# Substitutions at a Helix-and-Loop Interface on Thioredoxin

The target is thioredoxin from a member of the Bacillota, a small protein that reduces disulfide bonds in other proteins. The binding site poses a mixed chemical problem. A shallow greasy patch needs to be covered by nonpolar side chains, yet it is ringed by charged groups and by backbone that can form hydrogen bonds. A binder must satisfy both kinds of surface at once.

Target sequence: MNPTIILSSQEQFNSLFENQAEALVLYFTTTTCNVCKSIFPKLEELMQGYTNPTIKIDAEMFPDIAGQHLIFTVPTILVFFEGKEVLRESRFIDFAKIDRMLDILKTEPQ

Starting binder sequence: GSEELEEIVKKFLEGVYERLKKEGYENPLEAFEEYVKENKDSFLLDEEFVEELIKTLDADNSSEINSMVKIIKKYLKQ

All structures and all effects on binding described here come from computational prediction, not from laboratory measurement.

The target's patch comprises Pro63, Ala66, Gly67, Leu70, Ile71 and Phe72, with Glu60, Asp64, Gln68, Thr73 and Arg91 around it. The 78-residue binder covers it mainly with helix 1, where Phe12 sits centrally between Ile8 and Val16. Helix 2 adds Phe32, Tyr35 and Asn39, and the following loop adds Ser42 and Phe43. Each candidate below is compared with the parent sequence, which changes only when a candidate surpasses it.

## Ile8Phe with Glu23Ile

The candidate carrying Ile8Phe and Glu23Ile, both on helix 1, is predicted to bind much more weakly, so the parent sequence stands. Ile8 packs on the target's Glu60 and Pro63, and Phe8 still does. Nearby, however, binder Phe12 loses Pro63 and Arg19 loses its hydrogen bond to the backbone of Gln68. The larger ring may disturb its neighbours. Residue 23 has no steady target contact before or after.

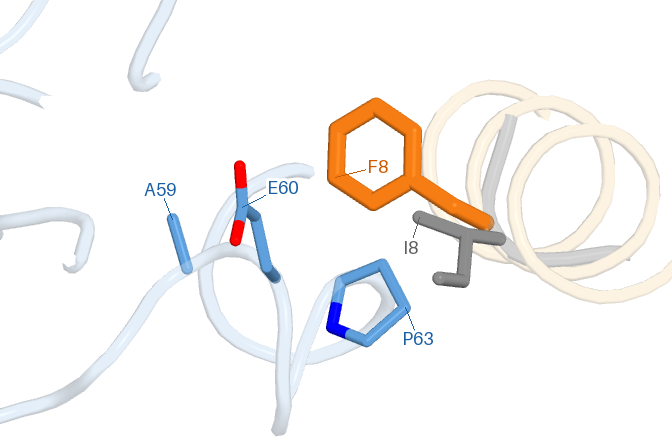
Ile8Phe in close-up, with the old side chain gray, the new one orange and target residues Ala59, Glu60 and Pro63 blue. Throughout, dashed lines are the polar contacts of just the one model drawn; the text goes by what most predictions agree on, which may be fewer bonds.

## Phe12His with Ser42Asn

Phe12His, on helix 1, and Ser42Asn, in the loop after helix 2, together give a candidate that is inferior by the score; neither is kept. His12 gains a hydrogen bond to the backbone of target Ile71 but no longer packs on that residue. Asn42 gives up the hydrogen bond Ser42 makes to Thr73. A smaller, more polar ring probably suits the greasy patch less well than Phe.

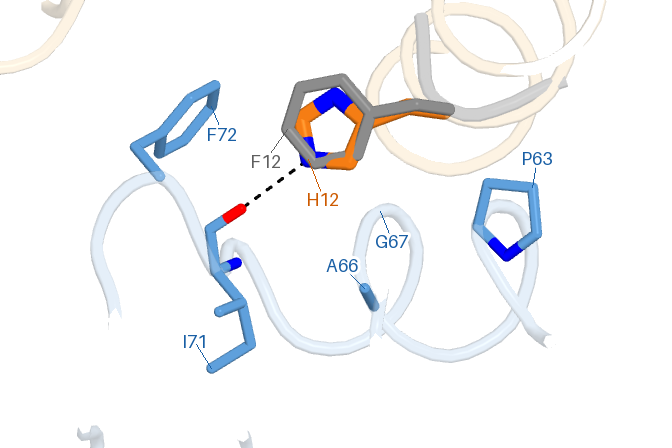
Phe12His in close-up, with target residues Pro63, Ala66, Gly67, Ile71 and Phe72.

## Asn39Asp with Phe43Leu

With Asn39Asp at helix 2 and Phe43Leu in the loop, predicted binding is essentially unchanged, and the parent sequence is retained. Asn39 and Phe43 both pack on target Phe72. Asp39 instead forms a salt bridge with Arg91, which Ser42 also now reaches by a hydrogen bond, while Leu43 has no steady contact. The new charge pairing may offset the lost packing.

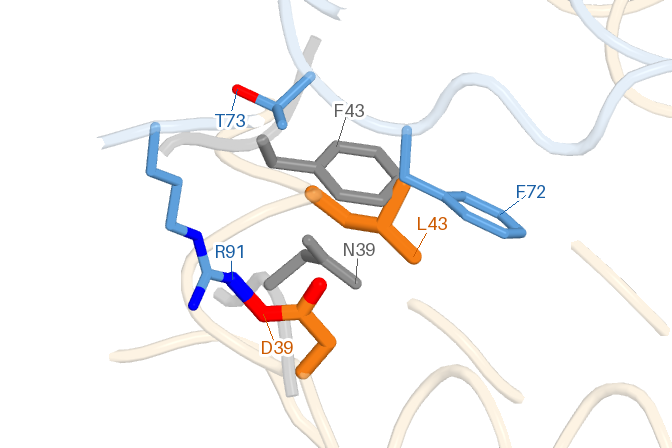
Asn39Asp and Phe43Leu in close-up, with target residues Phe72, Thr73 and Arg91.

## Val16Thr with Glu18Asp

Val16Thr and Glu18Asp, both on helix 1, make a candidate far inferior by the score, and it is set aside. Val16 packs on the target's Gly67, Leu70 and Phe72; Thr16 leaves all three and meets Phe92 instead. The slight contact of Glu18 with Gln68 also disappears. Thr is more polar than Val, a plausible reason for its poorer fit to this nonpolar surface.

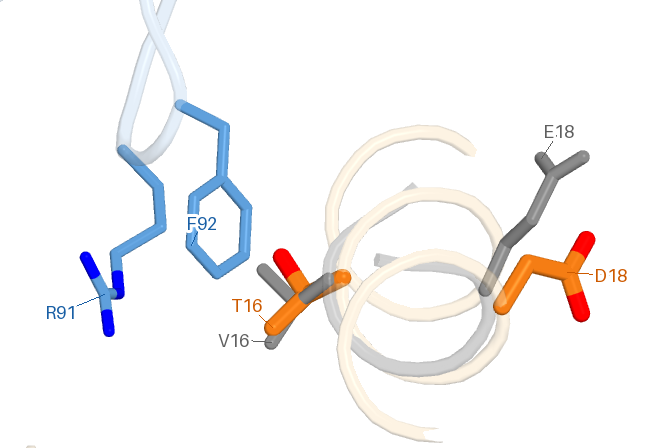
Val16Thr and Glu18Asp in close-up, the old binder laid onto the new pose, with target residues Arg91 and Phe92.

## Gly15Thr with Glu23Val

Gly15Thr and Glu23Val, again on helix 1, are predicted to weaken binding severely, leaving the parent sequence in place. Gly15 lies close to the target's Asp64, Gly67 and Gln68 with only marginal contact, whereas residue 23 has none that is steady. The model finds no reliable placement for the new side chains, so their contacts cannot be read. A tight fit at Gly15, with no space for a larger residue, is one possible explanation.

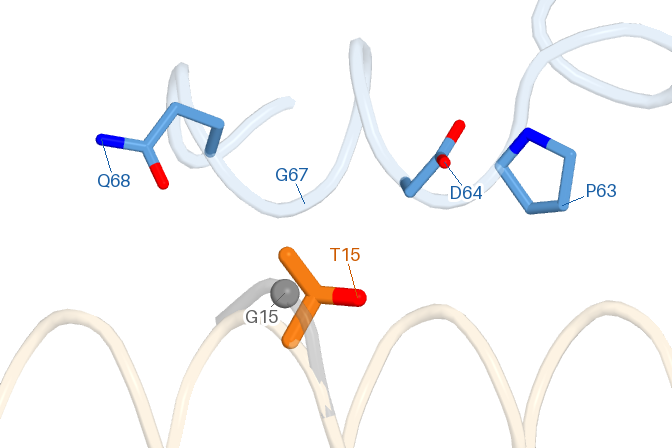
Gly15Thr in close-up, with target residues Pro63, Asp64, Gly67 and Gln68.

## Arg19Gln with Ser42Asp

Combining Arg19Gln on helix 1 with Ser42Asp in the loop leaves the score about level, and the parent sequence is kept. Gln19 still packs on target Gln68 and Leu70 but loses the hydrogen bond Arg19 makes to the backbone of Gln68. Asp42 exchanges a hydrogen bond to Thr73 for a salt bridge with Arg91 and packing on Phe72. These gains and losses may roughly cancel.

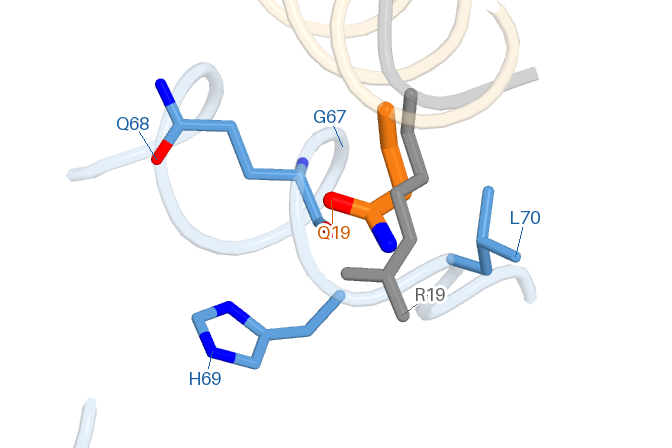
Arg19Gln in close-up, with target residues Gly67, Gln68, His69 and Leu70.

## Leu45Tyr with Lys77Leu

Leu45Tyr in the loop and Lys77Leu on helix 4 yield a candidate predicted to bind more tightly; both substitutions enter the parent sequence. Leu45 has no steady target contact, but Tyr45 packs on Ala59 and Glu60 and hydrogen-bonds to the backbone of Ala59. Phe49 also gains packing on Glu60, while Phe43 loses its packing on Phe72. Tyr offers both an aromatic face and a polar group, which may suit this edge. Residue 77 touches nothing steadily in either form, and its share is unknown.

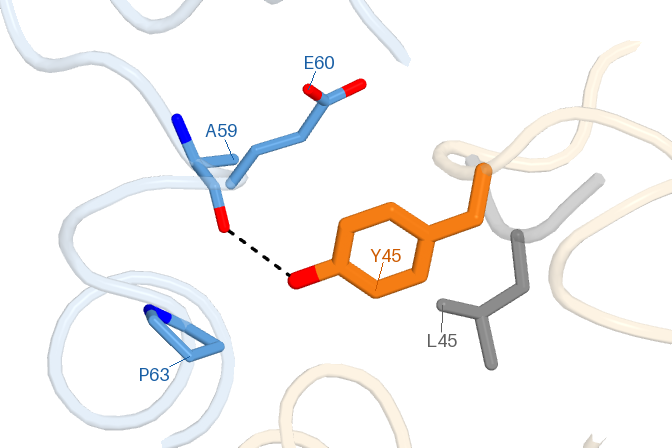
Leu45Tyr in close-up, with target residues Ala59, Glu60 and Pro63.

## Phe12Tyr with Leu20Arg

Phe12Tyr and Leu20Arg, both on helix 1, give a candidate predicted to bind far more weakly, so neither is carried forward. In the parent sequence Phe12 fills the central patch and Leu20 packs on target Leu70. Neither replacement is placed reliably. Putting a charge where Leu20 meets a nonpolar residue is a likely difficulty, though the pair does not separate the two effects.

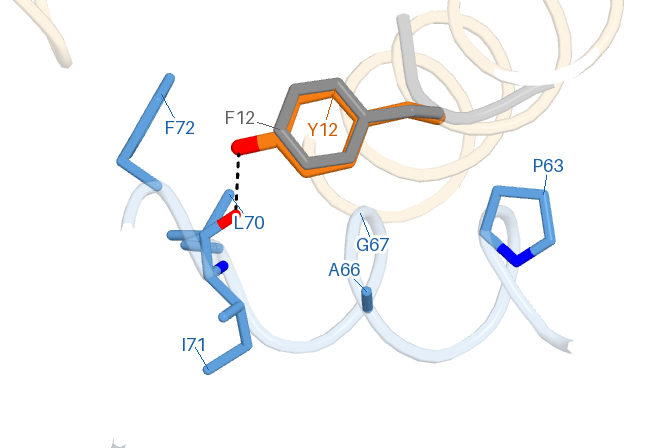
Phe12Tyr in close-up, with target residues Pro63, Ala66, Gly67, Leu70, Ile71 and Phe72.

## Phe12Tyr with Phe43Tyr

Here Phe12Tyr is paired with Phe43Tyr in the loop, and the candidate is inferior by a wide margin; the parent sequence remains. Tyr12 adds a hydrogen bond to the backbone of Ile71 but loses packing on Phe72, which Tyr43 now covers. Around them, Ser42 loses its hydrogen bond to Thr73, Leu44 its packing on Ala59, and Tyr45 its hydrogen bond to that residue's backbone. The losses in the loop may outweigh the local gains.

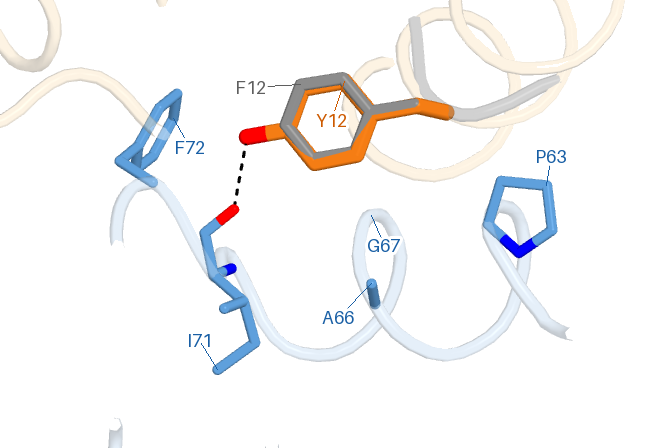
Phe12Tyr in close-up, with target residues Pro63, Ala66, Gly67, Ile71 and Phe72.

## Lys11Arg with Phe12Tyr

Lys11Arg and Phe12Tyr, neighbours on helix 1, produce no appreciable change in predicted binding, and the parent sequence is retained. Lys11 packs on Pro63; Arg11 does too, and adds a salt bridge with Asp64. Tyr12 hydrogen-bonds to the backbone of Ile71 but loses packing on Ile71 and Phe72. The added charge pairing may compensate for that loss.

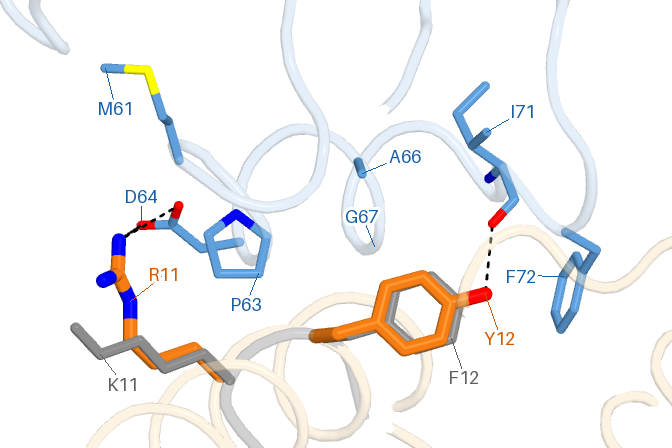
Phe12Tyr and Lys11Arg in close-up, with target residues Met61, Pro63, Asp64, Ala66, Gly67, Ile71 and Phe72.

## Phe43Glu with Asp46Glu

Two loop substitutions, Phe43Glu and Asp46Glu, make a candidate predicted to bind much more weakly, and both are dropped. Phe43 only grazes Phe72, and Glu43 only grazes Thr73 and Val74. Asp46 hydrogen-bonds to target Thr32, a contact that Glu46 loses despite bearing the same charge. Side-chain length may therefore matter at position 46. Ser42 also exchanges its hydrogen bonds to Thr73 for one to the backbone of Phe72.

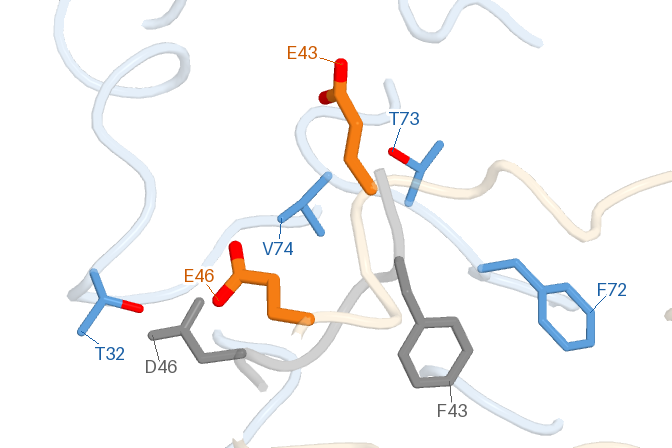
Phe43Glu and Asp46Glu in close-up, with target residues Thr32, Phe72, Thr73 and Val74.

## Lys11Glu with Leu44Phe

Lys11Glu on helix 1 and Leu44Phe in the loop result in a far inferior score, and the parent sequence stands. Glu11 still packs on Pro63 but places a negative charge near the like charge of Asp64, a probable penalty. Phe44 keeps most of Leu44's contacts, losing Val74. Elsewhere, the hydrogen bonds of Ser42 to Thr73 and of Tyr45 to the backbone of Ala59 are gone.

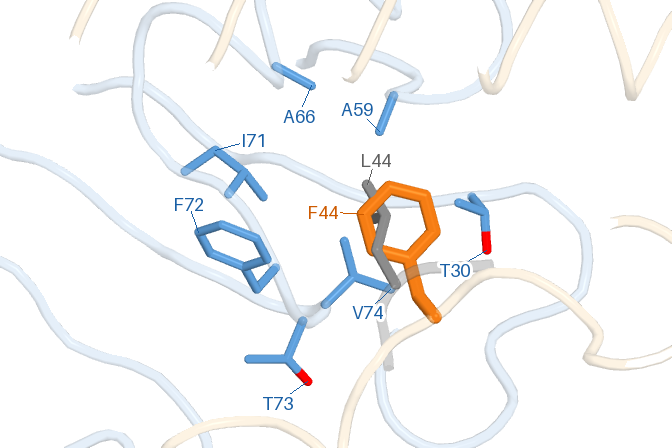
Leu44Phe in close-up, with target residues Thr30, Ala59, Ala66, Ile71, Phe72, Thr73 and Val74.

## Leu5Ala with Lys37Glu

The candidate with Leu5Ala on helix 1 and Lys37Glu on helix 2 is superior by the score, and both substitutions join the parent sequence. Neither position has a steady target contact before or after, and Leu44 even loses its packing on Ala59. The contacts do not explain the gain.

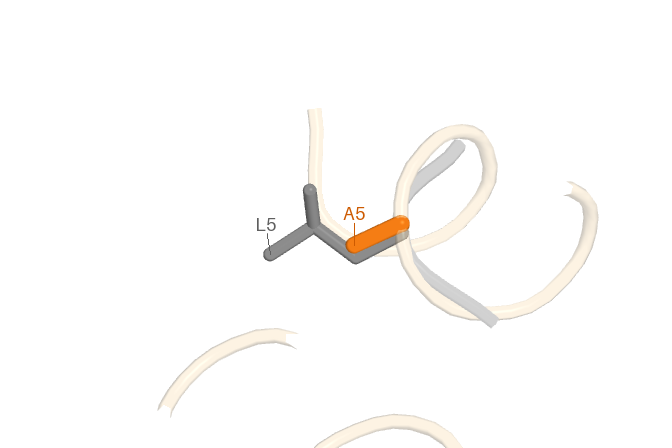
Leu5Ala in close-up, with no target residue near enough to be drawn.

## Leu20Gln with Phe32Gln

Replacing Leu20 on helix 1 and Phe32 on helix 2 with Gln is predicted to weaken binding greatly, so neither substitution is kept. Leu20 packs on target Leu70 and Phe32 on Phe72; neither Gln has a dependable position. Polar side chains are probably poor substitutes at these nonpolar contacts.

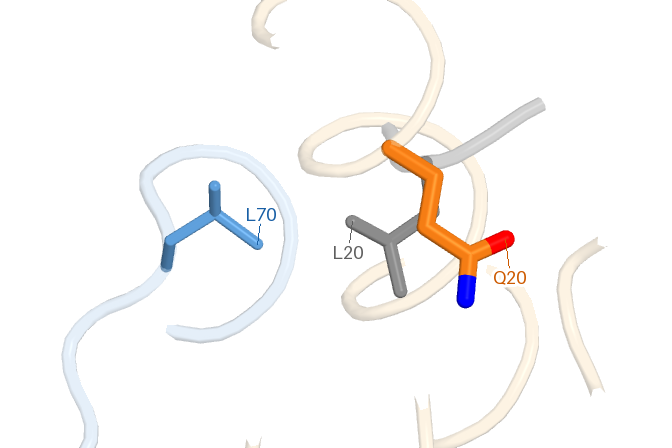
Leu20Gln in close-up, the variant laid onto the earlier design's pose, with target residue Leu70.

## Asn39Gln with Phe43Leu

Asn39Gln on helix 2, joined with Phe43Leu in the loop, gives a much poorer score, and the parent sequence is unchanged. Gln39 loses the packing of Asn39 on Phe72, although Leu43 gains packing there. Leu20 also leaves Leu70, and Ser42 loses both its hydrogen bonds to Thr73. Lost polar contacts may contribute, but the pair does not show which substitution is responsible.

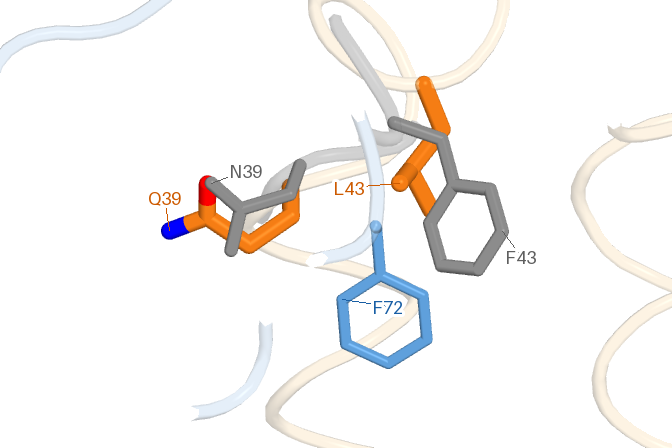
Asn39Gln and Phe43Leu in close-up, the old binder laid onto the new pose, with target residue Phe72.

## Arg19Lys with Leu44Phe

Arg19Lys on helix 1 and Leu44Phe in the loop form a candidate predicted to bind far more weakly, and neither is adopted. Lys19 preserves the positive charge and the packing on Gln68 and Leu70, but not the hydrogen bond to the backbone of Gln68. Phe44 loses Ile71, while Tyr45 and Phe49 lose Glu60. The bulkier ring at position 44 may disturb the loop.

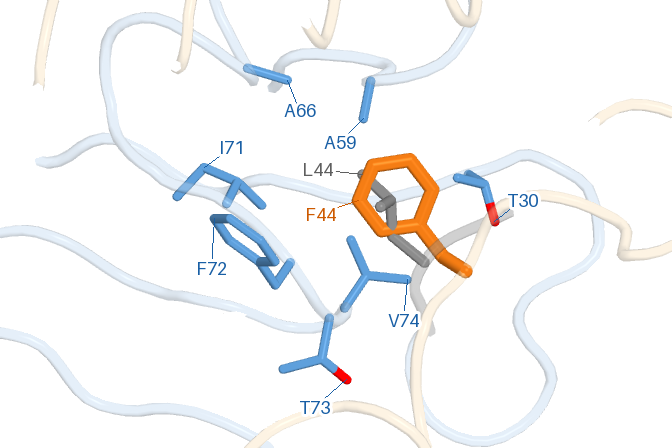
Leu44Phe in close-up, with target residues Thr30, Ala59, Ala66, Ile71, Phe72, Thr73 and Val74.

## Phe12Met with Gly15Tyr

Phe12Met and Gly15Tyr, both on helix 1, lead to a drastically inferior score, so the parent sequence is again retained. Phe12 spans the patch from Pro63 to Phe72, and Gly15 lies against Asp64, Gly67 and Gln68. Neither new side chain is placed reliably. A large residue at position 15 may not fit, though the loss of the aromatic ring at position 12 could also matter.

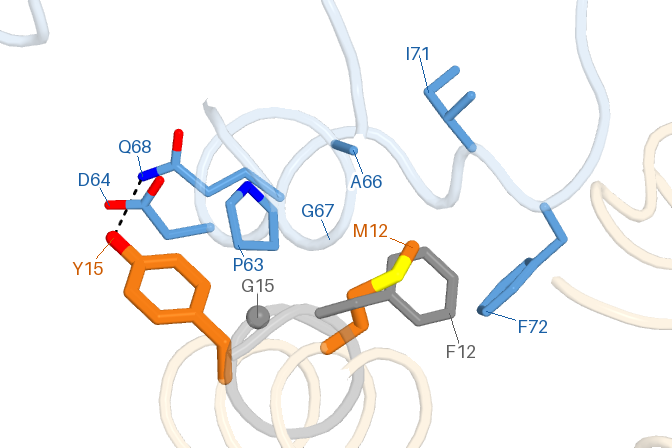
Phe12Met and Gly15Tyr in close-up, with target residues Pro63, Asp64, Ala66, Gly67, Gln68, Ile71 and Phe72.

## The Resulting Design

The best design carries Leu5Ala, Lys37Glu, Leu45Tyr and Lys77Leu, and is predicted to bind far more tightly than the starting sequence.

Final binder sequence: GSEEAEEIVKKFLEGVYERLKKEGYENPLEAFEEYVEENKDSFLYDEEFVEELIKTLDADNSSEINSMVKIIKKYLLQ

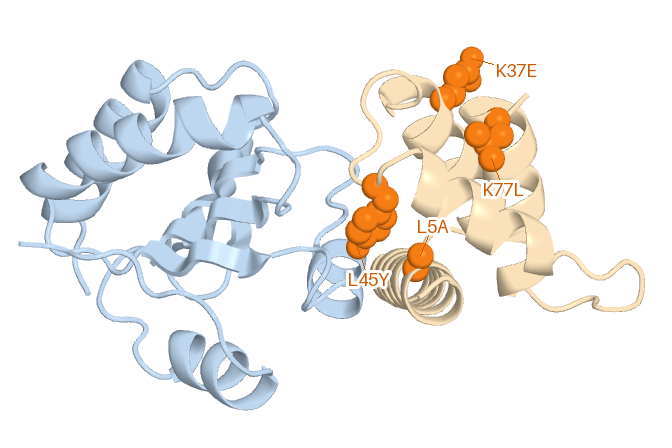
The whole final complex, with the target pale blue, the binder pale orange and the side chains that differ from the start shown as orange spheres.

## What This Target Wants from a Binder

The predictions favor a nonpolar helix face against the patch from Pro63 to Phe72. Phe12 is its centre: no replacement there improves the score, although Tyr holds level when paired with Lys11Arg. Val16, Leu20 and Phe32 also supply nonpolar contacts, and the polar or charged replacements tried there all accompany large losses. Gly15 is best left small, since both larger residues fare badly, albeit in paired substitutions.

Around the patch, the predictions favor a positive residue at position 11, near Asp64, and Tyr45 against Ala59 and Glu60. Asp46 appears worth keeping for Thr32, as does Leu44, since both candidates with Phe44 score far lower. Arg19 is a sound choice, though Gln is tolerated in one pairing. At positions 39 and 42, Asp can reach Arg91, but neither salt bridge comes with a net gain.

The chief things to avoid are polarity within the greasy patch, bulk at Gly15 and negative charge beside Asp64. Because every candidate combines two substitutions, these remain leanings rather than isolated effects. The gain that comes with Leu5Ala and Lys37Glu is also a reminder that visible contacts do not account for everything in the score.